The target is a Nif11 domain-containing protein from Desulfovibrionaceae, shown here as a single small domain. The binder is an antibody Fv, a heavy-chain variable domain paired with a light-chain one. Residues are numbered straight along each chain as shown, not by an antibody scheme.

Target: MTLIEHGELVRRALEYVQEERCRRPDAPLSSLLDEAGMRFNLTPLDAAQLARLFSETGQEPSAPCKR

Starting design: VH: QVQLVQSGAEVKKPGSSVKVSCKASGGSFTVLYISWVRQAPGQGLEWMGWILAVFGETNYAQKFQGRVIITADESSNTAYMELNSLKSEDTAVYYCAKHRPYFDSSGSLNLRGAMYIWGQGTMVTVSS VL: DIVLTQTPLSLPVSLGDQASISCRSSQSLLDSDGNNYLHWYLQKPGQSPKLLIYKASNRASGVPDRFSGSGSGTDFTLKISRVEAEDLGVYFCSQTVHESPTTFGAGTKLELK

The predicted pose of the binder on its target:
């Protein structure tokens, strides 16, 4: 079930980036994406897709941090 | 300009399958979040399902569960819809349509956005 | 599944008229986040659908301000202040309040008298 493991790692990477944006609001998104790629051992394709997710995702007004 | 370009019209026999492609082109946009919607001649719109490609996640309308397979090839920026066990009632124009996901006010991914870019449609005719 | 009922199904107009199209939902489309997940599409003859209004009242990019959407909960309205020839076609409402399934109204055909 490599596809399920694949999607799960990318979801964890997304969660990491969103939590770190709260903790470090001044950190560049590109830096946080690089950290997530390394932390979750994302393939180059997965890392590119995660970055594309953020570039294509619309944003509501500045979201408060999750609790 | 971002476009969704679909494969050409098809004529099929009952009991066979069809696979329609939907390629994103004209920019940096991807087939990240795509729905498939069909329209029988003279009829309204019917949602078939969506794919969120980055997670390999699919969601199918109950009517098509077991007959439809929606996939994506990230390297070619192309989504596919395969419909099996075709019947004459499946004669329709098939559209792919791109959604935009949103980060909501809590920072969570919201997948309930409208379909803001549509492919040109692919006519599939099922006849004996 | 959430049923969307559009009225009228056919709306004959003269150019320059105001037009008003109703969409009624079998369930509330207002989420706890304060958004109404109701959208409007126009399908011109021989074309694919095009997004006009998203989340009840927001005009999509490039949509003229003569189009406006309103309503909340179960009752929604699309208005065209002055109908032009390019506005003719079939209007569909659609809902996305629960990620799946998406449903559509049956359509309202805007046509010349």

Every structure and every outcome below is computed, so read each effect on binding as a prediction from models, not a measurement.

In the starting model, the heavy chain does most of the work. It sits across target helices and the loop that follows them. In CDR-H2, heavy-chain F55 lies against target V10 and R11, while heavy-chain E57 forms a salt bridge with target R11. In CDR-H3, heavy-chain F103 nestles among target L14, Q18, F54 and T57, heavy-chain L109 meets target L53, and heavy-chain K98 forms a salt bridge with target E56. Heavy-chain T30, in CDR-H1, hydrogen-bonds to target E56. The light chain adds one salt bridge, from K55 to target E60.

Each mutant is built on the best design so far, called the template, and compared with it.

## 1. One CDR-H2 and three CDR-H3 positions

Does the heavy-chain V54->I, H99->N, P101->L, Y116->H variant hold on to the target more tightly?

Prediction: Seemingly yes, by a plain margin. V54 touches only target Q49, whereas I54 also reaches target V10 and L53. The slightly larger oily side chain probably suits that greasy patch. At 101, proline's contact with target T57 and its backbone pairing with target G58 give way to light touches from leucine. Residues 99 and 116 don't meet the target before or after. The gain belongs to the group, and all four substitutions join the template.

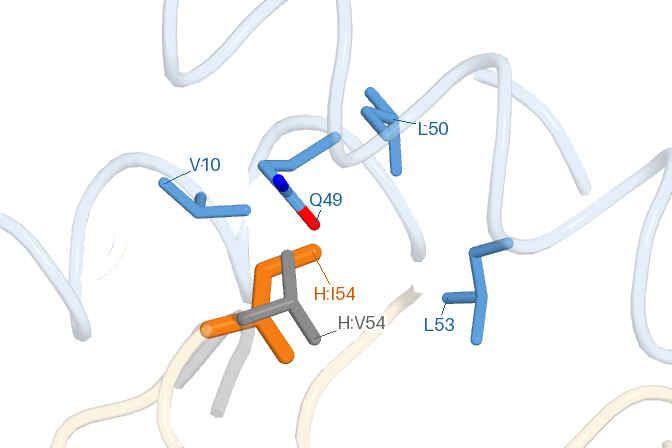
Close-up of heavy-chain V54->I near target V10, Q49, L50 and L53, with the old side chain gray, the new one orange and the target's residues blue. Throughout, dashed lines are the polar contacts of just the one model drawn; the description keeps to bonds found in a majority of the models.

## 2. An aromatic swap in CDR-H2

Could heavy-chain F55->Y weaken the interaction with the target?

Prediction: Unlikely; it should stay similar. F55 rests on target V10 and R11, and Y55 rests on the same pair. Tyrosine keeps the aromatic ring and adds a hydroxyl, which seems to be tolerated here without bringing a new contact of its own. The template keeps F55.

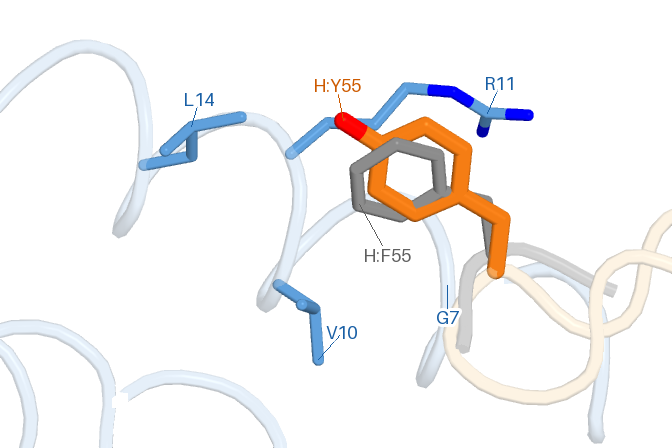
Close-up of heavy-chain F55->Y near target G7, V10, R11 and L14.

## 3. Four changes across CDR-H1 and CDR-H3

Choose one label for heavy-chain F29->L, F103->G, D104->E, L109->Y: beneficial, detrimental, or neutral.

Prediction: Detrimental, and heavily so. The modelling finds no reliable way to place this mutant on the target, so only the old contacts can guide us. In the template, F103 sits among target L14, L53, F54 and T57, and L109 against L14 and L53. Glycine has no side chain to fill F103's place, a likely contributor, though the four substitutions can't be separated. The template is unchanged.

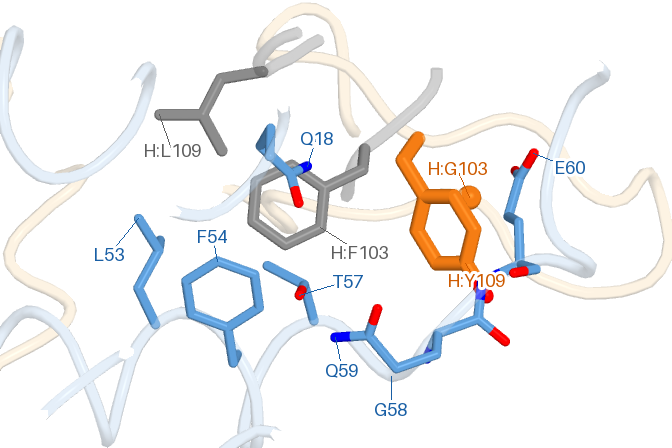
Close-up of heavy-chain F103->G and L109->Y near target Q18, L53, F54, T57, G58, Q59 and E60, with the mutant laid onto the earlier design's pose.

## 4. Residue 109 by itself

Is complex formation with the target favoured or disfavoured by heavy-chain L109->F?

Prediction: Strongly disfavoured. This substitution stands alone, so the large loss is its own. L109, in CDR-H3, fits against target L14 and L53, and with phenylalanine the bound arrangement can no longer be modelled with confidence. Both side chains are oily, so size is the likelier problem: the ring may be too bulky for the space leucine fills. L109 stays in the template.

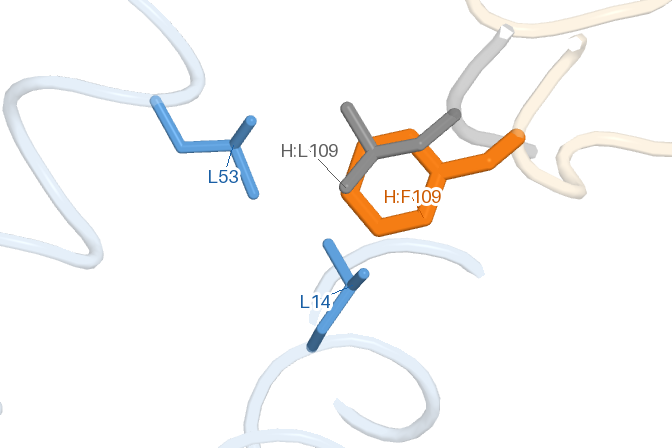
Close-up of heavy-chain L109->F near target L14 and L53.

## 5. Four contact positions at once

Does the heavy-chain F29->A, F55->D, L101->K, F103->L variant hold on to the target more tightly?

Prediction: Seemingly not; its grip loosens greatly. No dependable bound model emerges. The template's F29 touches target R52, F55 covers target V10 and R11, and F103 fills the patch around target L14, L53, F54 and T57. All three lose their aromatic ring here, and that shared loss of oily surface probably hurts. L101 makes only light contacts, so less is at stake there. No single substitution can be blamed, and none is kept.

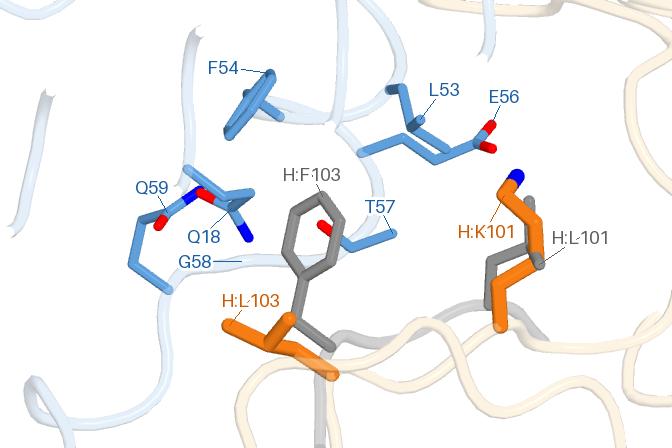
Close-up of heavy-chain F103->L and L101->K near target Q18, L53, F54, E56, T57, G58 and Q59, with the mutant laid onto the earlier design's pose.

## 6. A larger ring at 103, with three neighbours

Could heavy-chain L101->P, F103->W, D104->A, S105->E weaken the interaction with the target?

Prediction: Yes, it likely weakens it severely. W103 still touches target F54 and T57, but it leaves L14 and L53 and turns up beside R21 and P61. Tryptophan may simply be too large for phenylalanine's seat. Nearby, P101 meets target E56, A104 loses a faint contact with E60, and E105 grazes K66. The backbone hydrogen bond from heavy-chain G107 to target Q18 also goes. The substitutions act together, and the template stands.

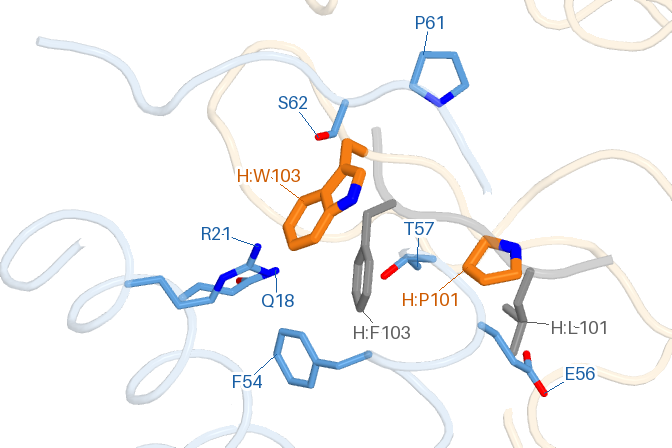
Close-up of heavy-chain F103->W and L101->P near target Q18, R21, F54, E56, T57, P61 and S62.

## 7. Charge and polarity in CDR-H3

Choose one label for heavy-chain F29->L, K98->E, Y102->R, F103->N: beneficial, detrimental, or neutral.

Prediction: Detrimental, by a large margin. Again the mutant has no trustworthy bound pose. In the template, K98 forms a salt bridge with target E56. Glutamate there would set two negative charges against each other, a plausible source of trouble. F103 also gives up its oily ring for a small polar group, while Y102 had only glancing contact with target T57 and E60. The shares of blame remain unknown, and the template doesn't change.

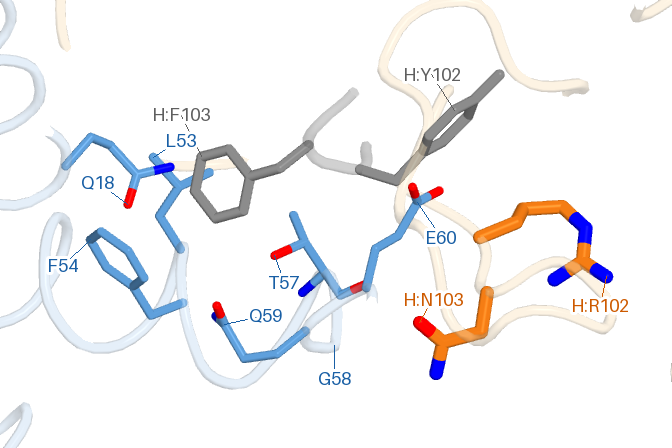
Close-up of heavy-chain F103->N and Y102->R near target Q18, L53, F54, T57, G58, Q59 and E60, with the mutant laid onto the earlier design's pose.

## 8. Two tyrosines and two polar swaps

Is complex formation with the target favoured or disfavoured by heavy-chain T30->Q, K98->N, G107->Y, L109->Y?

Prediction: Strongly disfavoured, with no convincing complex to inspect. Each position has a job in the template: T30 hydrogen-bonds to target E56, K98 forms a salt bridge with that same residue, the backbone of G107 hydrogen-bonds to target Q18, and L109 meets L14 and L53. Tyrosine at 107 adds a big side chain where glycine had none, which could well crowd the contact. That is one suspect among four, and all four are dropped.

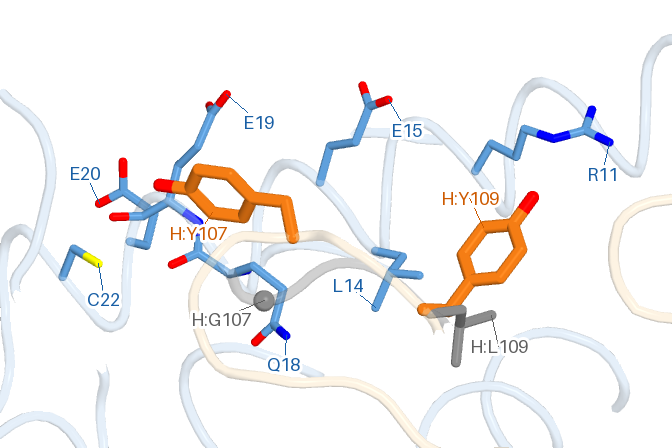
Close-up of heavy-chain G107->Y and L109->Y near target R11, L14, E15, Q18, E19, E20 and C22, with the mutant laid onto the earlier design's pose.

## 9. Polarity at residue 54

Does the heavy-chain I54->T, Y102->W, S105->N variant hold on to the target more tightly?

Prediction: Seemingly not; its grip loosens, plainly but not drastically. T54 keeps target V10 and Q49 but loses L53. Threonine is smaller and more polar than isoleucine, so it probably suits this oily spot less well. W102 loses the faint touches Y102 made to target T57 and E60, and N105 moves to K66. New contacts from F55 to L53 and from F103 to Q18 don't rescue the mutant. The template keeps I54, Y102 and S105.

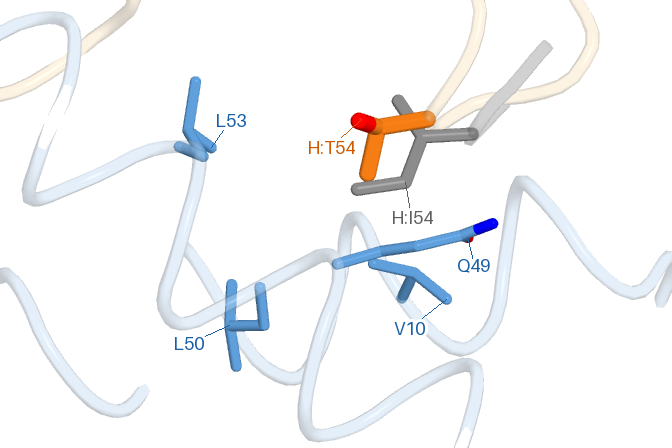
Close-up of heavy-chain I54->T near target V10, Q49, L50 and L53.

## 10. Three tyrosines and a return to valine

Could heavy-chain V31->Y, I54->V, F103->Y, S105->Y weaken the interaction with the target?

Prediction: Yes, it likely weakens it a great deal, and the bound pose can't be modelled reliably. In the template, V31 rests on target R52 and L53, I54 on V10, Q49 and L53, and F103 on L14, L53, F54 and T57. Tyrosine at 103 keeps the ring but brings a polar hydroxyl into a largely oily site, one possible cost. With four substitutions together, it remains only a possibility. The template carries on as before.

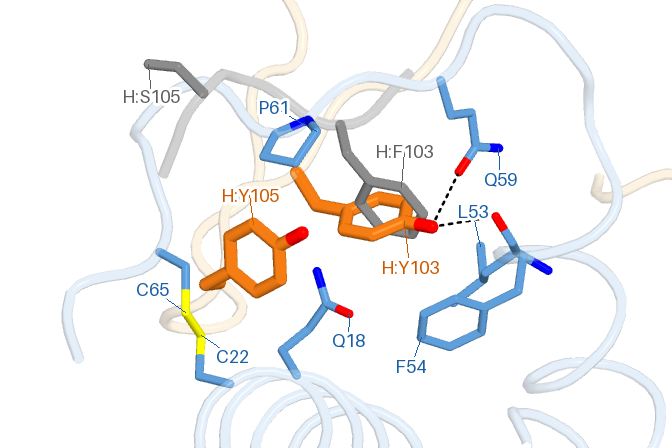
Close-up of heavy-chain F103->Y and S105->Y near target Q18, C22, L53, F54, Q59, P61 and C65.

## 11. Both chains, away from the main contacts

Choose one label for heavy-chain F29->L, heavy-chain S108->R and light-chain V97->G: beneficial, detrimental, or neutral.

Prediction: Beneficial, by a plain margin. None of the new side chains settles on the target, and F29's contact with target R52 is lost. Changes appear elsewhere: heavy-chain S28 hydrogen-bonds to target Q49 and touches R52, and heavy-chain T30 reaches Q49, while L109 loses L53. A slight resettling of the binder may be involved, but the contacts don't show which substitution matters. All three enter the template.

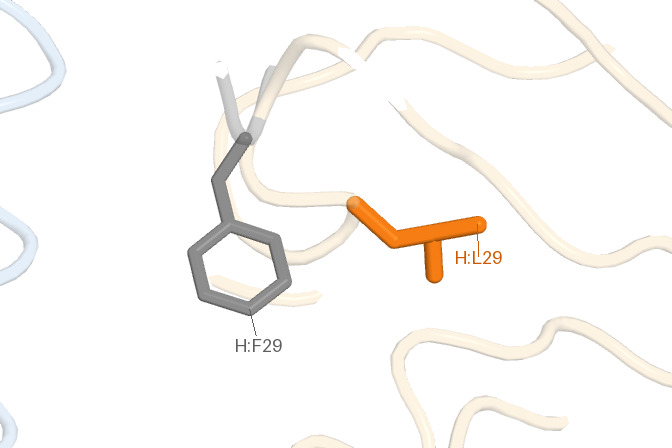
Close-up of heavy-chain F29->L, with the old binder laid onto the new pose and no target residue close enough to be drawn.

## 12. Conservative swaps in CDR-H2 and CDR-H3

Is complex formation with the target favoured or disfavoured by heavy-chain F55->Y, Y102->F, D104->E, L109->M?

Prediction: Strongly disfavoured, and the mutant has no reliable bound model. In the template, F55 covers target V10, R11 and L14, Y102 touches G58 and E60, D104 brushes Q59 and E60, and L109 meets L14. F55->Y was neutral by itself on an earlier template, so it is not the obvious culprit. Methionine is longer and more flexible than leucine and may fill 109's place poorly, but the group hides the cause. The template is kept.

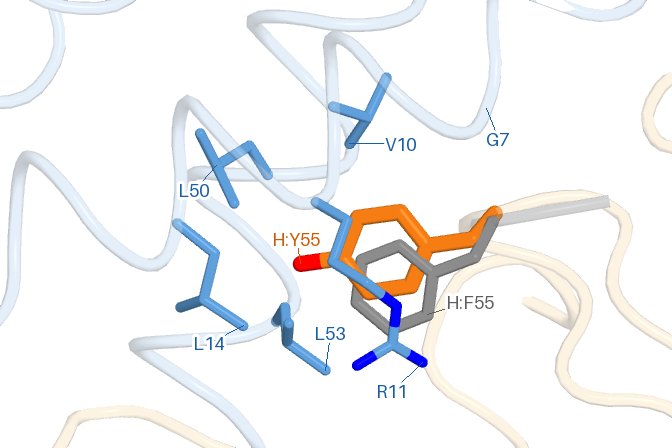
Close-up of heavy-chain F55->Y near target G7, V10, R11, L14, L50 and L53, with the mutant laid onto the earlier design's pose.

## 13. A light-chain charge removed

Does the light-chain D33->N variant hold on to the target more tightly?

Prediction: Seemingly yes, by a plain margin, and the credit goes to this one substitution. Residue 33, in CDR-L1, doesn't touch the target as either aspartate or asparagine. On the heavy chain, the backbone of L109 gains a hydrogen bond to target Q18, but G107 loses its own to that residue, S28 loses one to Q49, and Y102 leaves G58. That balance doesn't explain the gain. N33 joins the template.

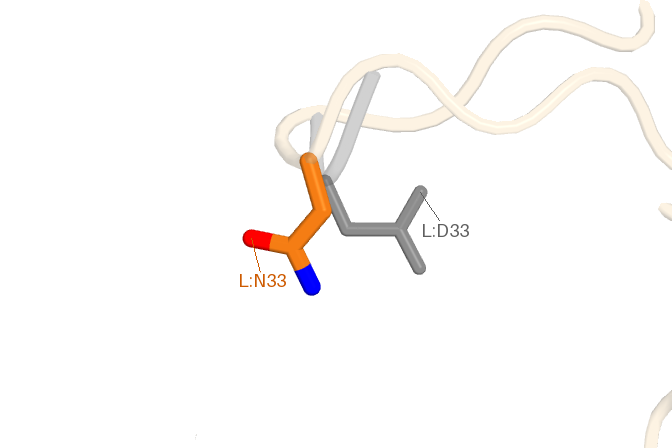
Close-up of light-chain D33->N, with the old binder laid onto the new pose and no target residue close enough to be drawn.

## 14. Reworking the 101–104 stretch

Could heavy-chain L101->I, Y102->D, D104->A weaken the interaction with the target?

Prediction: Yes, it likely weakens it sharply. Y102 rests on target E60 in the template, but D102 only grazes T57. A negative charge is probably unwelcome so close to that glutamate. The backbone hydrogen bonds from D104 and F103 to target Q59 also vanish, while I101 settles on T57. S28 regains its hydrogen bond to Q49, which isn't enough to compensate. The three effects can't be untangled, and the template is unchanged.

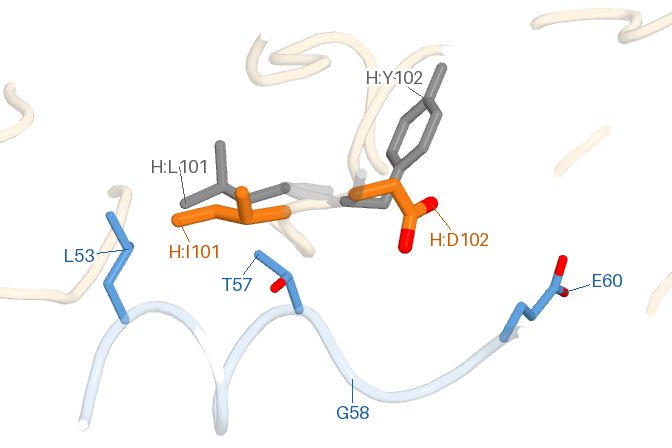
Close-up of heavy-chain Y102->D and L101->I near target L53, T57, G58 and E60.

## 15. One change in each heavy-chain CDR

Choose one label for heavy-chain S28->P, F55->L, S105->D: beneficial, detrimental, or neutral.

Prediction: Detrimental, to a plain degree. P28 still touches target R52, and L55 still covers V10, R11 and L14, even adding a backbone hydrogen bond to R11. D105 swaps its backbone pairing with A63 for pairings with C65 and K66. Meanwhile, F103 loses L14 and Q59. Leucine is oily but lacks phenylalanine's ring, which may cost something at 55, though the group isolates nothing. The template keeps all three original residues.

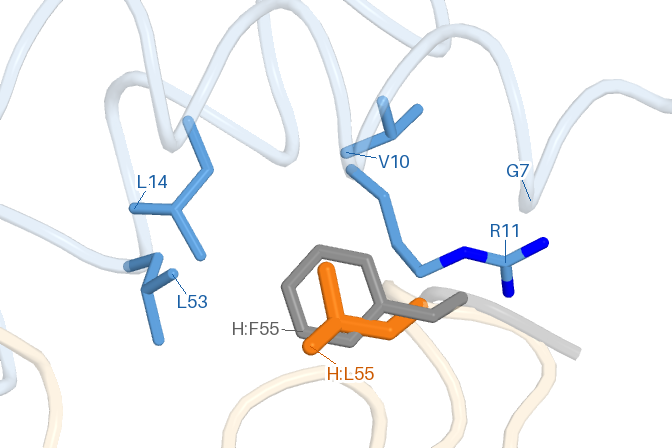
Close-up of heavy-chain F55->L near target G7, V10, R11, L14 and L53.

## 16. Bigger side chains in CDR-H1

Is complex formation with the target favoured or disfavoured by heavy-chain S28->R, V31->Y, D104->N?

Prediction: Strongly disfavoured, even though Y31 touches more of the target than V31 did, adding Q49 and E56 to R52 and L53. R28 has only a faint contact with target R52, and two positive charges there probably repel. N104 loses the backbone hydrogen bond to Q59, and F103 and L109 each lose a backbone hydrogen bond too. More contact at one residue doesn't guarantee a better design. Nothing is carried forward.

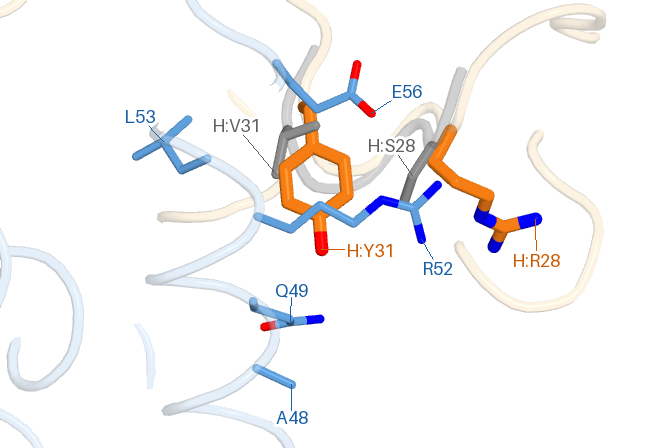
Close-up of heavy-chain V31->Y and S28->R near target A48, Q49, R52, L53 and E56.

## 17. Small, similar side chains

Does the heavy-chain S28->T, V31->L, L101->I variant hold on to the target more tightly?

Prediction: Seemingly not; its grip loosens greatly. The clearest change is at 31, where valine's contacts with target R52 and L53 disappear with leucine. The extra length may not suit that spot. T28 only skims R52 and E56, and I101 repeats L101's light touches. L109 regains L53, and framework residue E74 hydrogen-bonds to Q49, without saving the mutant. The size of the drop isn't fully explained, and the template stays put.

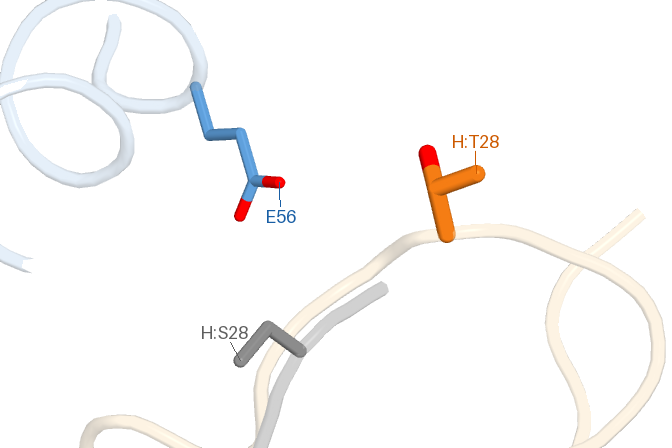
Close-up of heavy-chain S28->T near target E56, with the old binder laid onto the new pose.

## 18. A proline late in CDR-H3

Could heavy-chain A114->P weaken the interaction with the target?

Prediction: Yes, it likely weakens it, by a plain margin, and this substitution acts alone. Residue 114 doesn't touch the target in either form. Proline stiffens the backbone, so the loop may be held less favourably. Elsewhere, S28 loses R52, T30 swaps Q49 for a hydrogen bond to E56, and S105 loses its backbone pairing with A63. A114 remains.

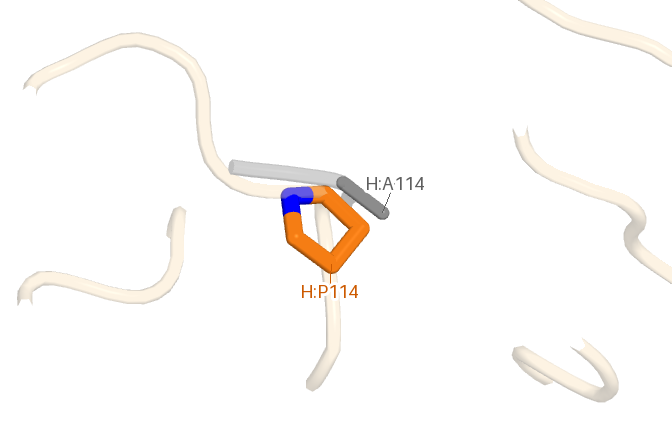
Close-up of heavy-chain A114->P, with no target residue close enough to be drawn.

## The best design and what this target wants

The best design is the template formed in trial 13. It carries heavy-chain F29->L, V54->I, H99->N, P101->L, S108->R and Y116->H, plus light-chain D33->N and V97->G. It is predicted to be far better than the start, though its modelled interface earns only moderate confidence.

Final design: VH: QVQLVQSGAEVKKPGSSVKVSCKASGGSLTVLYISWVRQAPGQGLEWMGWILAIFGETNYAQKFQGRVIITADESSNTAYMELNSLKSEDTAVYYCAKNRLYFDSSGRLNLRGAMHIWGQGTMVTVSS VL: DIVLTQTPLSLPVSLGDQASISCRSSQSLLDSNGNNYLHWYLQKPGQSPKLLIYKASNRASGVPDRFSGSGSGTDFTLKISRVEAEDLGVYFCSQTGHESPTTFGAGTKLELK

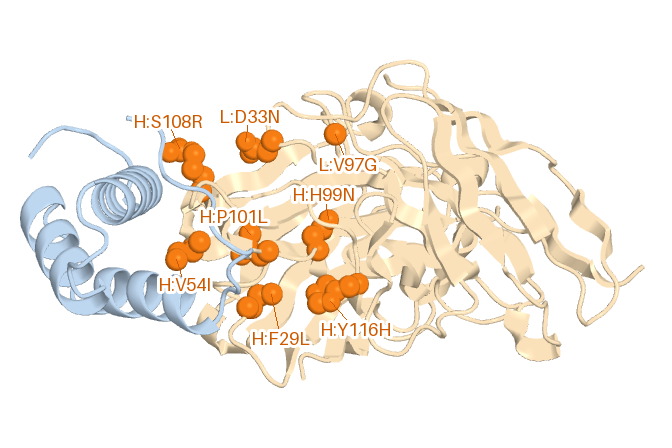
The whole final complex, with the target pale blue, the binder pale orange and the side chains that differ from the start shown as orange spheres.

The predictions favor an oily heavy-chain surface against target V10, L14, L53 and F54. Leucine at 109 has the firmest support: phenylalanine alone costs a great deal, and the groups carrying tyrosine or methionine also fail. Phenylalanine at 103 looks nearly as important, since every group that replaces it does far worse, but no mutant tests it alone. At 54, isoleucine appears in a winning group, while threonine and valine appear in losing ones. At 55, an aromatic ring is the safe choice, and tyrosine can stand in for phenylalanine.

Charges should complement the target. Keep heavy-chain E57 facing target R11, light-chain K55 facing E60, and a positive residue at heavy-chain 98, near E56. The final model no longer shows that last salt bridge, but both groups that removed the lysine fare far worse. Be wary of acid near E60 or extra positive charge near R52, though these warnings come from grouped substitutions.

Small residues at heavy-chain 28 and 31, and the original 102–105 stretch, are best left alone, since no change there appears in a winning mutant. Avoid proline at 114. Finally, look beyond the contact surface: light-chain D33->N helps without touching the target, for reasons the contacts don't reveal.